Interviewer: The target is glutamate decarboxylase from a Bacillota bacterium, possibly one domain of it: MWKVIYIAPSIHVAKRLKELLTAEGLLVTERALGGGETVSHGPIELLVPKSEAAEAHEILNRMLCSQAMGVRPRG

The starting antibody Fv is: VH: QVQLQQSGPELVKPGASVKISCKASGYNVTKYAMNWVKQRPGQGLEWIGRIYYGSGVKNYSEKFKGKATLTADKSSSTAYMHLSSLTSVDSAVYFCARFARSEPDHDDDTYWGQGTSVTVSS VL: DILLTQSPAILSVSPGERVSLSCRASQSIEKDLHWYQQRTNGSPRPLIKYASTLESGIPSRFSGSGSGTDFTLNINSVESEDIADYFCQQNDDSPFTFGAGTKLELK

Predicted starting complex, target first:
């Protein structure tokens, strides 16, 4: 079973996060949010296996806090 | 070729601690978690937990929280399991393993170490 | 925790026989069921991943089937080298769990 762990705002962010998460040992796949059509500018779901979800959340949280992907929180 | 080479057997007294190593070769360790499994005669196989090399993130079976501590060193491709406050029920063979993930695709075969025997003598 | 129940506990066979080993899960694990062979004093040898996919280098006489809660390992024509213990494992949810095993022995 696959679990959504993040909804990326764009395909660019999705591809970058997938690359970083995969490099950390997670199995990651993408799914376009909004049905069966690929929308190149819409949000993209990142999914991992259910058994990896807890670790995936922890790894992702560490990445976002360290700003490893170059995305900054809006303040 | 993927290999998981574990440290040698341990004979220890009750109350002692032991640290078991598992050196991986033949693949990029940061792309996979390392799992640890206990096997007692007559008790079967029990999953202890797993660790991710890059992040150091860990997940433990509830039964082994407080007993086992997992660490990893990605620069030496070596994972470690520390077992504390040993008693006779901790006498077992301990394995490291890289499990196949949810997809059967590409380079995702399962590999086990040769096992490390720990004997707690009274 | 997801309980895996294997049956039979012991199976006595002659070379050339077709055998089926059962593994039942206490809840659906989809196809996250894996099979191992373990000989005396050996490490678990991976046989089948994801219910039905052969691990690399495993002979085609081994096959697996099932999904959900009911899974089967088949050996089409048993060879003497197949005498061992066989375990199922689930990776659907933590903690990962193993069946108690089936001992395959010669008559």
């Amino acid at each position: 079973m696959w679990k959504v762990i993040y909804i990326a705002p764009s395909i660019h962010v999705a591809k970058r996060l997938k690359e970083l998460l995969t490099a950390e040992g997670l199995l990651v796949t993408e799914r376009a949010l909004g049905g069966g059509e690929t929308v190149s500018h819409g949000p993209i779901e990142l999914l991992v296996p259910k058994s990896e979800a807890a670790e995936a959340h922890e790894i992702l949280n560490r990445m976002l806090c360290s700003q490893a992907m170059g995305v900054r929180p809006r303040g | 070729q993927v290999q998981l080479q574990q440290s040698g057997p341990e004979l220890v007294k009750p109350g002692a601690s032991v640290k078991i190593s598992c050196k991986a070769s033949g693949y990029n360790v940061t792309k996979y978690a390392m799992n640890w499994v206990k096997q007692r005669p007559g008790q079967g196989l029990e999953w202890i937990g797993r660790i991710y090399y890059g992040s150091g993130v860990k997940n433990y079976s509830e039964k082994f929280k407080g007993k086992a501590t997992l660490t990893a060193d990605k620069s030496s491709s070596t994972a470690y399991m520390h077992l504390s406050s040993l008693t006779s029920v901790d006498s077992a063979v301990y394995f490291c393993a890289r499990f196949a993930r949810s997809e059967p695709d590409h380079d995702d075969d399962t590999y086990w170490g040769q096992g490390t025997s720990v004997t707690v003598s009274s | 925790d997801i309980l895996l129940t294997q049956s039979p506990a012991i199976l006595s066979v002659s070379p050339g026989e077709r055998v089926s080993l059962s593994c039942r899960a206490s809840q659906s694990i989809e196809k996250d069921l894996h099979w191992y062979q373990q000989r005396t004093n050996g490490s678990p040898r991976p046989l089948i991943k994801y219910a039905s996919t052969l691990e690399s280098g495993i002979p085609s006489r081994f096959s697996g089937s099932g999904s959900g809660t009911d899974f089967t390992l088949n050996i089409n024509s048993v060879e003497s080298e197949d005498i061992a213990d066989y375990f199922c494992q689930q990776n659907d949810d933590s903690p990962f769990t193993f069946g108690a095993g089936t001992k395959l022995e010669l008559k």

Designer: All structures and binding effects discussed here are computed predictions rather than measurements.

Interviewer: Numbering each chain sequentially, would heavy-chain Tyr52Leu/light-chain Asp92Glu be a step backward?

Designer: No, the prediction is more like standing still. Leucine keeps the tyrosine's contact with target Glu55 but loses target Gly25 and Leu26, and heavy-chain Asn59 loses its hydrogen bond to that Glu55. The longer light-chain glutamate trades a salt bridge with target Lys50 for packing and a hydrogen bond at target Met1, which may compensate. The starting design remains the current lead.

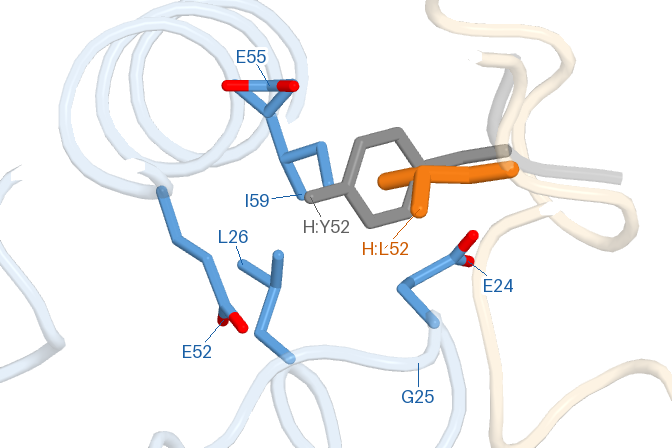
Heavy-chain Tyr52Leu near target Gly25, Leu26 and Glu55, with the old side chain gray, the new one orange and target residues blue. Here and below, any dashes link polar atoms that lie close in one sampled model; the text goes by what most predictions agree on, which may be fewer bonds.

Interviewer: Classify heavy-chain Ser102Asn as affinity-enhancing, affinity-reducing or neutral.

Designer: Neutral, as modelled, so it is not kept. Serine rests against target Pro49, whereas asparagine only grazes target Leu27, and heavy-chain Glu103 leaves target Trp2. Those lost contacts appear dispensable.

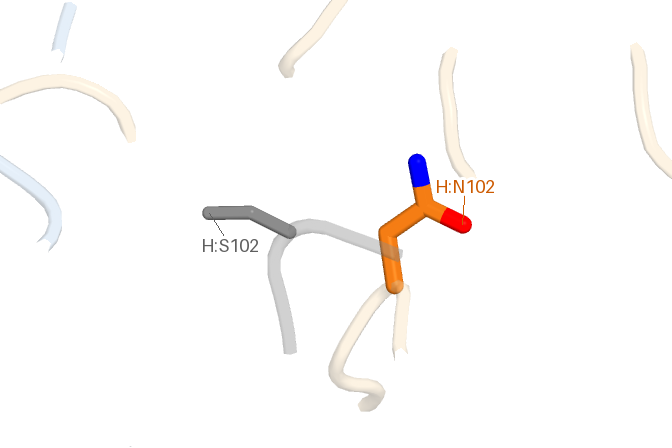
Heavy-chain Ser102Asn, with the old binder superimposed on the new pose.

Interviewer: How does heavy-chain Thr30Ile/Arg101Phe stack up against the current lead?

Designer: Far behind it in predicted binding. In the lead, heavy-chain Thr30 hydrogen-bonds to target Gly25, backbone to backbone, and heavy-chain Arg101 lies against target Leu27. With both made hydrophobic, the binder cannot be placed reliably, so contacts cannot tell us which mutation is responsible.

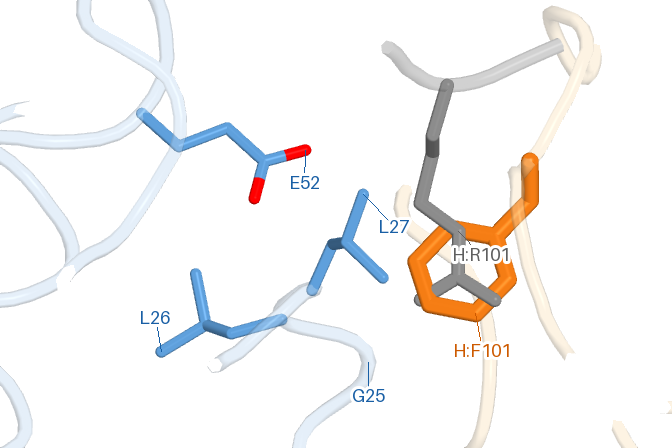
Heavy-chain Arg101Phe with target Gly25, Leu26, Leu27 and Glu52.

Interviewer: What is the expected affinity change for heavy-chain Arg50Ala/Ser55Met?

Designer: A large predicted decrease. Heavy-chain Arg50 forms a salt bridge with target Glu55 and a hydrogen bond to the target Ser51 backbone. Heavy-chain Ser55 bonds through its backbone to target Glu24 and Arg62 and touches target Ile59. Alanine removes the charge and methionine may crowd its site, but no dependable pose emerges to confirm either explanation.

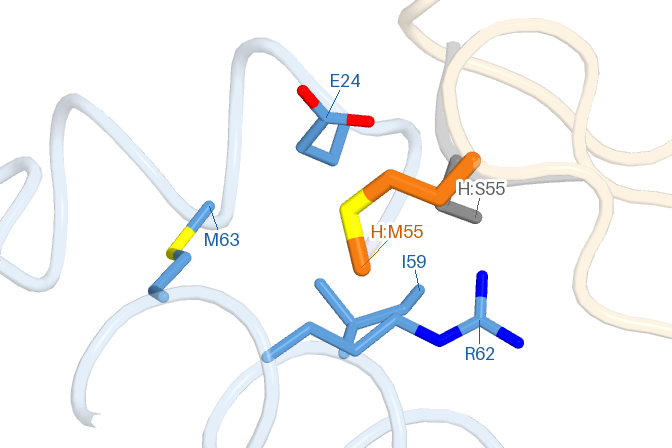
Heavy-chain Ser55Met, overlaid on the earlier pose, with target Glu24, Ile59 and Arg62.

Interviewer: Is the effect of heavy-chain Tyr52Val/Gly56Ala on affinity positive, negative or null?

Designer: Strongly negative in the prediction. The tyrosine covers target Gly25, Leu26 and Glu55, while the glycine just brushes target Arg62. Valine may be too short, or alanine may strain a turn that needs glycine's flexibility. The new binding geometry is too uncertain to say.

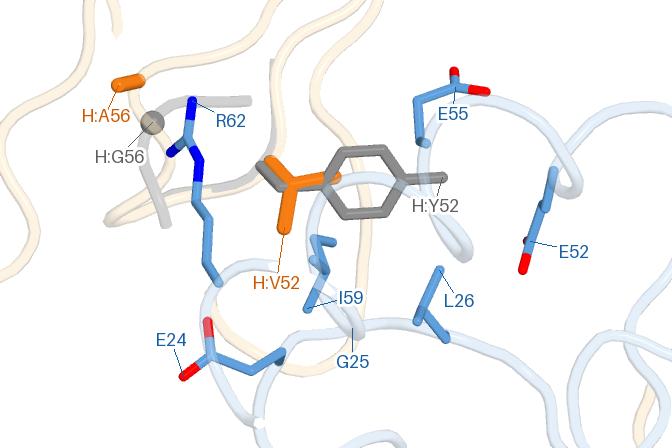
Heavy-chain Tyr52Val/Gly56Ala, overlaid on the earlier pose, with target Gly25, Leu26, Glu55 and Arg62.

Interviewer: Would light-chain Asn91Ser be a step backward?

Designer: No, a predicted step forward, and it becomes the current lead. Serine loses the backbone hydrogen bond that asparagine makes to target Ser51, but light-chain Ser94 now bonds to that residue's backbone, and heavy-chain Tyr52 bonds to target Glu52. The heavy-chain contacts with target Pro49 and Trp2 disappear. The smaller side chain may let the binder settle differently around target Ser51.

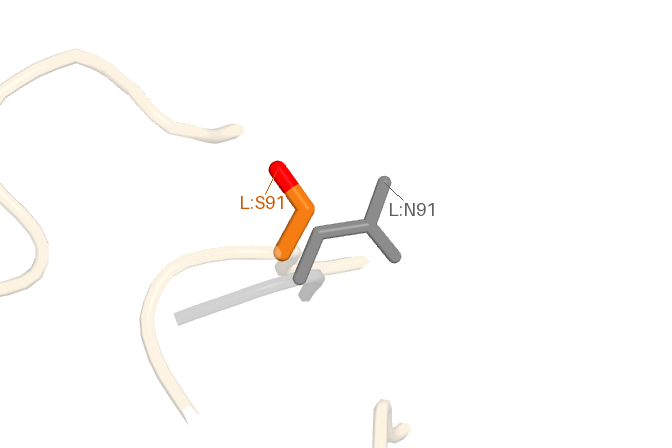
Light-chain Asn91Ser in close-up.

Interviewer: How would you classify heavy-chain Thr30Tyr/light-chain Phe96Lys?

Designer: Affinity-reducing, by prediction. The tyrosine preserves threonine's backbone bond to target Gly25, but lysine finds no stable partner where phenylalanine presses against target Ser51. Losing that aromatic surface is a plausible cause, though the mutations are not separated.

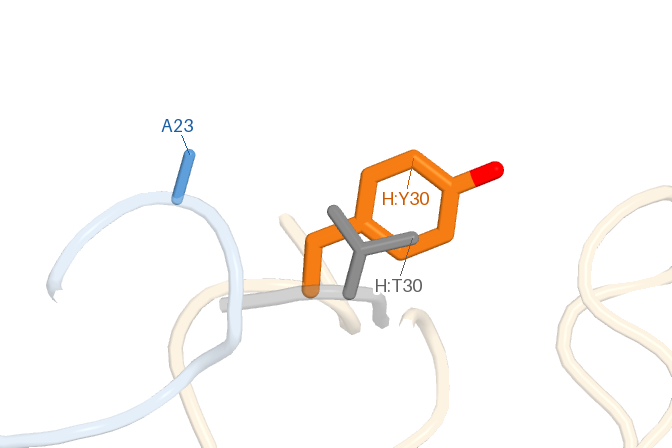
Heavy-chain Thr30Tyr beside target Ala23.

Interviewer: How does heavy-chain Tyr52Arg/light-chain Ser91Trp compare with the current lead?

Designer: Far behind it in modelled binding. Arginine makes salt bridges with target Glu52 and Glu55 but gives up the tyrosine's packing against target Gly25 and Ile59. Heavy-chain Thr30 loses its bond to target Gly25, and heavy-chain Asn59 lets go of target Glu55. Tryptophan adds bulk yet, like serine, hardly reaches target Ser51. The new charge pairs apparently cannot offset the disruption.

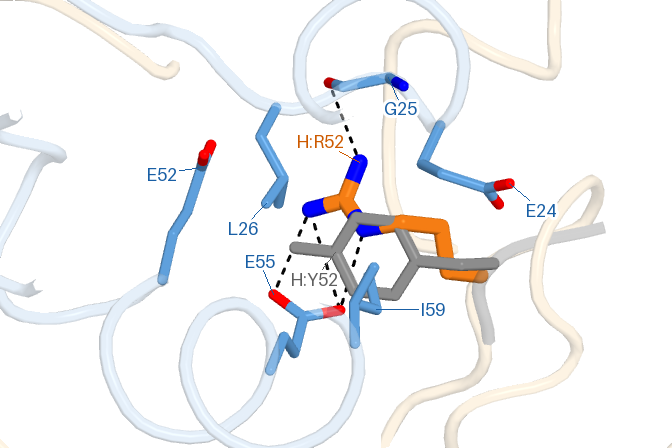
Heavy-chain Tyr52Arg among target Gly25, Leu26, Glu52, Glu55 and Ile59.

Interviewer: What affinity change is expected for heavy-chain Arg50Val?

Designer: A decrease is expected. Valine touches target Glu55 but cannot replace arginine's salt bridge there or its bond to the target Ser51 backbone. The bonds from heavy-chain Tyr52 to target Glu52 and from light-chain Ser94 to target Ser51 also vanish, suggesting that arginine supports a wider polar network.

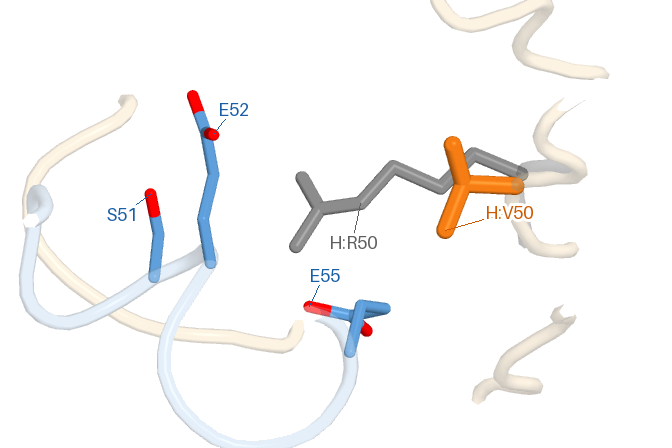
Heavy-chain Arg50Val with target Ser51, Glu52 and Glu55.

Interviewer: Is the effect of heavy-chain Arg50Leu/Tyr52Phe positive, negative or null?

Designer: Negative for computed affinity. Leucine offers target Glu55 only packing in place of arginine's charge. Phenylalanine keeps most ring contacts but lacks the hydroxyl for bonding to target Glu52. Heavy-chain Arg101 gains a salt bridge with that glutamate, while light-chain Asp93 loses target Lys50 and light-chain Ser94 loses target Ser51.

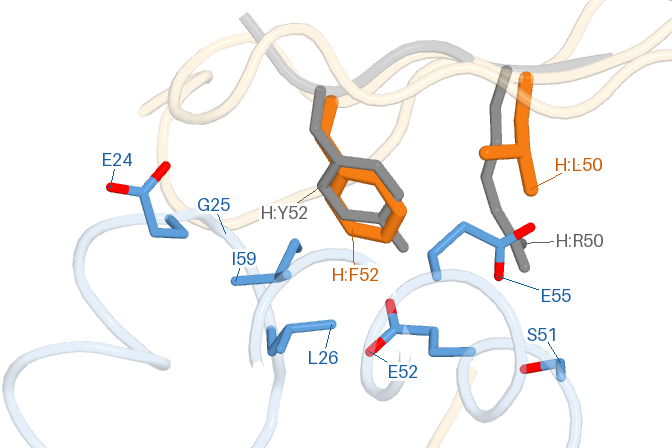
Heavy-chain Arg50Leu/Tyr52Phe with target Gly25, Leu26, Ser51, Glu52 and Glu55.

Interviewer: Would light-chain Asp92Ser set the binder back?

Designer: No, predicted binding stands still, and the lead is unchanged. Aspartate pairs with target Lys50 and bonds to the target Met1 backbone, while serine only skims them. That salt bridge may be expendable because light-chain Asp93 also engages the lysine.

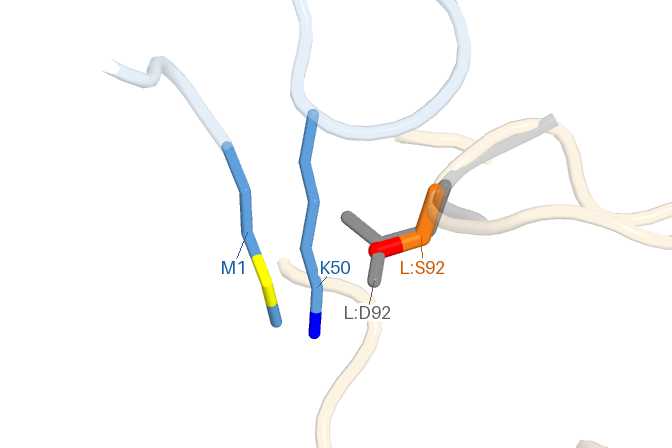
Light-chain Asp92Ser with target Met1 and Lys50.

Interviewer: Classify heavy-chain Tyr32Ser/Gly54Tyr.

Designer: Neutral for predicted affinity, so neither mutation carries forward. Heavy-chain position 32 scarcely meets target Gly25 with either side chain. The new tyrosine leans on target Glu24, which glycine hardly reaches, and heavy-chain Arg101 pairs with target Glu52. However, heavy-chain Ser55 loses its bond to target Glu24 and heavy-chain Tyr52 leaves target Ile59, so gains and losses may cancel.

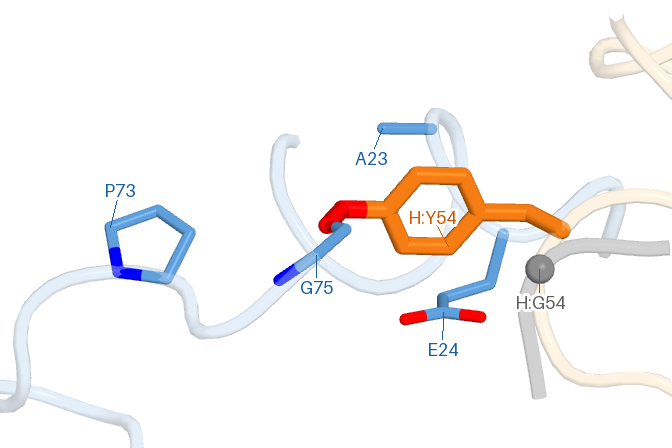
Heavy-chain Gly54Tyr near target Ala23 and Glu24.

Interviewer: How does heavy-chain Ala33Pro/light-chain Asp92Thr stack up?

Designer: Ahead in predicted binding, so both mutations join the current lead. Threonine gives up aspartate's bonds to target Lys50 and Met1, instead packing against that methionine and bonding to target Ser51, backbone to backbone. Proline, like alanine, has little target contact, but it may stiffen its loop. Heavy-chain Arg101 also gains a salt bridge with target Glu52. Neither mutation can be credited alone.

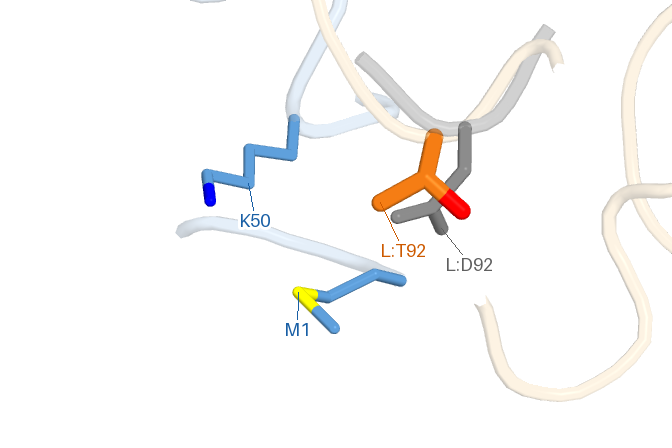
Light-chain Asp92Thr with target Met1 and Lys50.

Interviewer: What is the expected affinity change for heavy-chain Asn59His?

Designer: None to speak of in the prediction, and asparagine stays. Histidine reproduces both its hydrogen bond and its packing with target Glu55, so either polar side chain seems adequate.

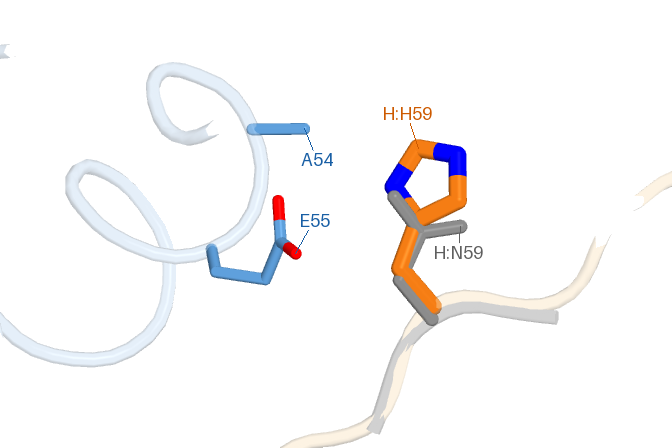
Heavy-chain Asn59His with target Ala54 and Glu55.

Interviewer: Is heavy-chain Arg101Asn positive, negative or null for affinity?

Designer: Strongly negative, as computed. Asparagine still touches target Leu27 but loses arginine's hydrogen bond to the target Gly25 backbone and its salt bridge with target Glu52. Reach and positive charge probably let arginine span these sites.

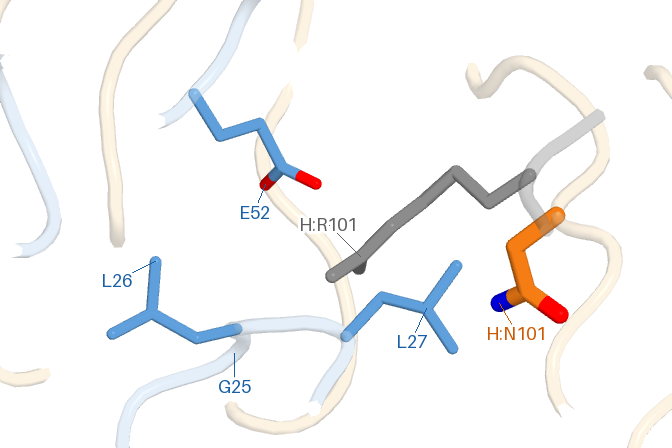
Heavy-chain Arg101Asn with target Gly25, Leu26, Leu27 and Glu52.

Interviewer: Would heavy-chain Tyr32Ser/light-chain Thr92Leu be a step backward?

Designer: No, modelled binding stays about level, and the lead stands. Heavy-chain position 32 remains at the fringe of target Gly25. Leucine retains threonine's packing against target Met1 and its backbone bond to target Ser51, a bond that needs no side-chain hydroxyl.

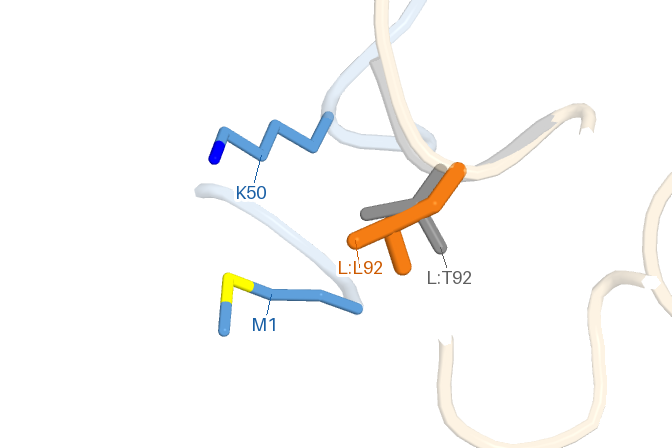
Light-chain Thr92Leu with target Met1 and Lys50.

Interviewer: How would you classify light-chain Ser91Gln?

Designer: Affinity-reducing, the prediction says. In the current lead, this serine's backbone bonds to target Ser51, which glutamine only brushes. Light-chain Thr92 loses target Met1 and Ser51, and light-chain Asp32 loses its bond to target Met1, although heavy-chain Glu103 gains contact with target Leu27. The longer side chain plausibly displaces its neighbors.

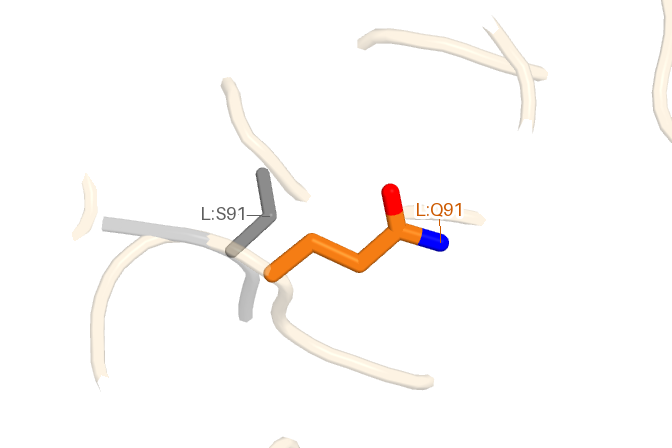
Light-chain Ser91Gln in close-up.

Interviewer: How does heavy-chain Lys31Tyr/Gly54Asn compare with the current lead?

Designer: Ahead of it in predicted binding, and both mutations are kept. The lysine and glycine make only glancing contact. Tyrosine now lays its ring against the target helix at Thr22 and Ala23, while asparagine packs against and hydrogen-bonds to target Glu24. Heavy-chain Thr30 adds a bond to the target Ala23 backbone. Fuller coverage of this helix end may explain the pair's gain.

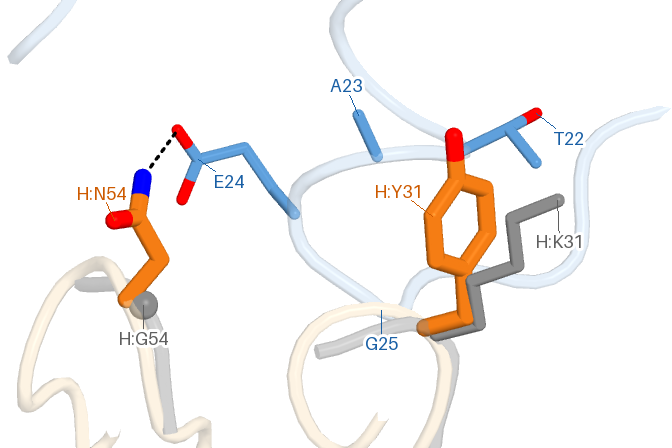
Heavy-chain Lys31Tyr/Gly54Asn with target Thr22, Ala23, Glu24 and Gly25.

Interviewer: Which design is best overall?

Designer: The one carrying heavy-chain Lys31Tyr/Ala33Pro/Gly54Asn and light-chain Asn91Ser/Asp92Thr. Its predicted binding is far better than the starting design's, and its interface is modelled with confidence.

Its sequence is: VH: QVQLQQSGPELVKPGASVKISCKASGYNVTYYPMNWVKQRPGQGLEWIGRIYYNSGVKNYSEKFKGKATLTADKSSSTAYMHLSSLTSVDSAVYFCARFARSEPDHDDDTYWGQGTSVTVSS VL: DILLTQSPAILSVSPGERVSLSCRASQSIEKDLHWYQQRTNGSPRPLIKYASTLESGIPSRFSGSGSGTDFTLNINSVESEDIADYFCQQSTDSPFTFGAGTKLELK

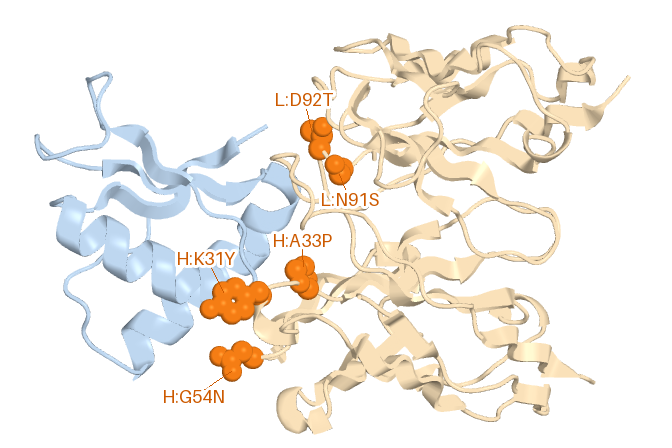
The whole final complex, with the target pale blue, the binder pale orange and side chains that differ from the start as orange spheres.

Interviewer: What does this target want from a binder?

Designer: The predictions favor arginine at heavy-chain positions 50 and 101. The first links target Ser51 and Glu55. The second reaches target Gly25 and Leu27, and pairs with target Glu52 in some designs, though not in the final one. Heavy-chain Tyr52 spans the target's Gly25 loop and Glu55 helix, although leucine is tolerated in one paired design. Along that helix, heavy-chain Val57, never varied, supplies packing, and heavy-chain position 59 accepts asparagine or histidine. Heavy-chain Tyr31 and Asn54 are favored together against target Thr22 to Glu24.

On the light chain, the predictions favor a small serine at 91, with neighboring residues hydrogen-bonding to target Ser51 and Phe96 of the binder resting against it. Light-chain position 92 needs no charge, and threonine or leucine fits there alongside heavy-chain Pro33, while light-chain Asp93 pairs with target Lys50.

They argue against shorter, uncharged replacements for either arginine and against larger side chains at light-chain 91. With less certainty, because the evidence comes from paired mutations, they also disfavor valine or arginine at heavy-chain 52 and lysine at light-chain 96.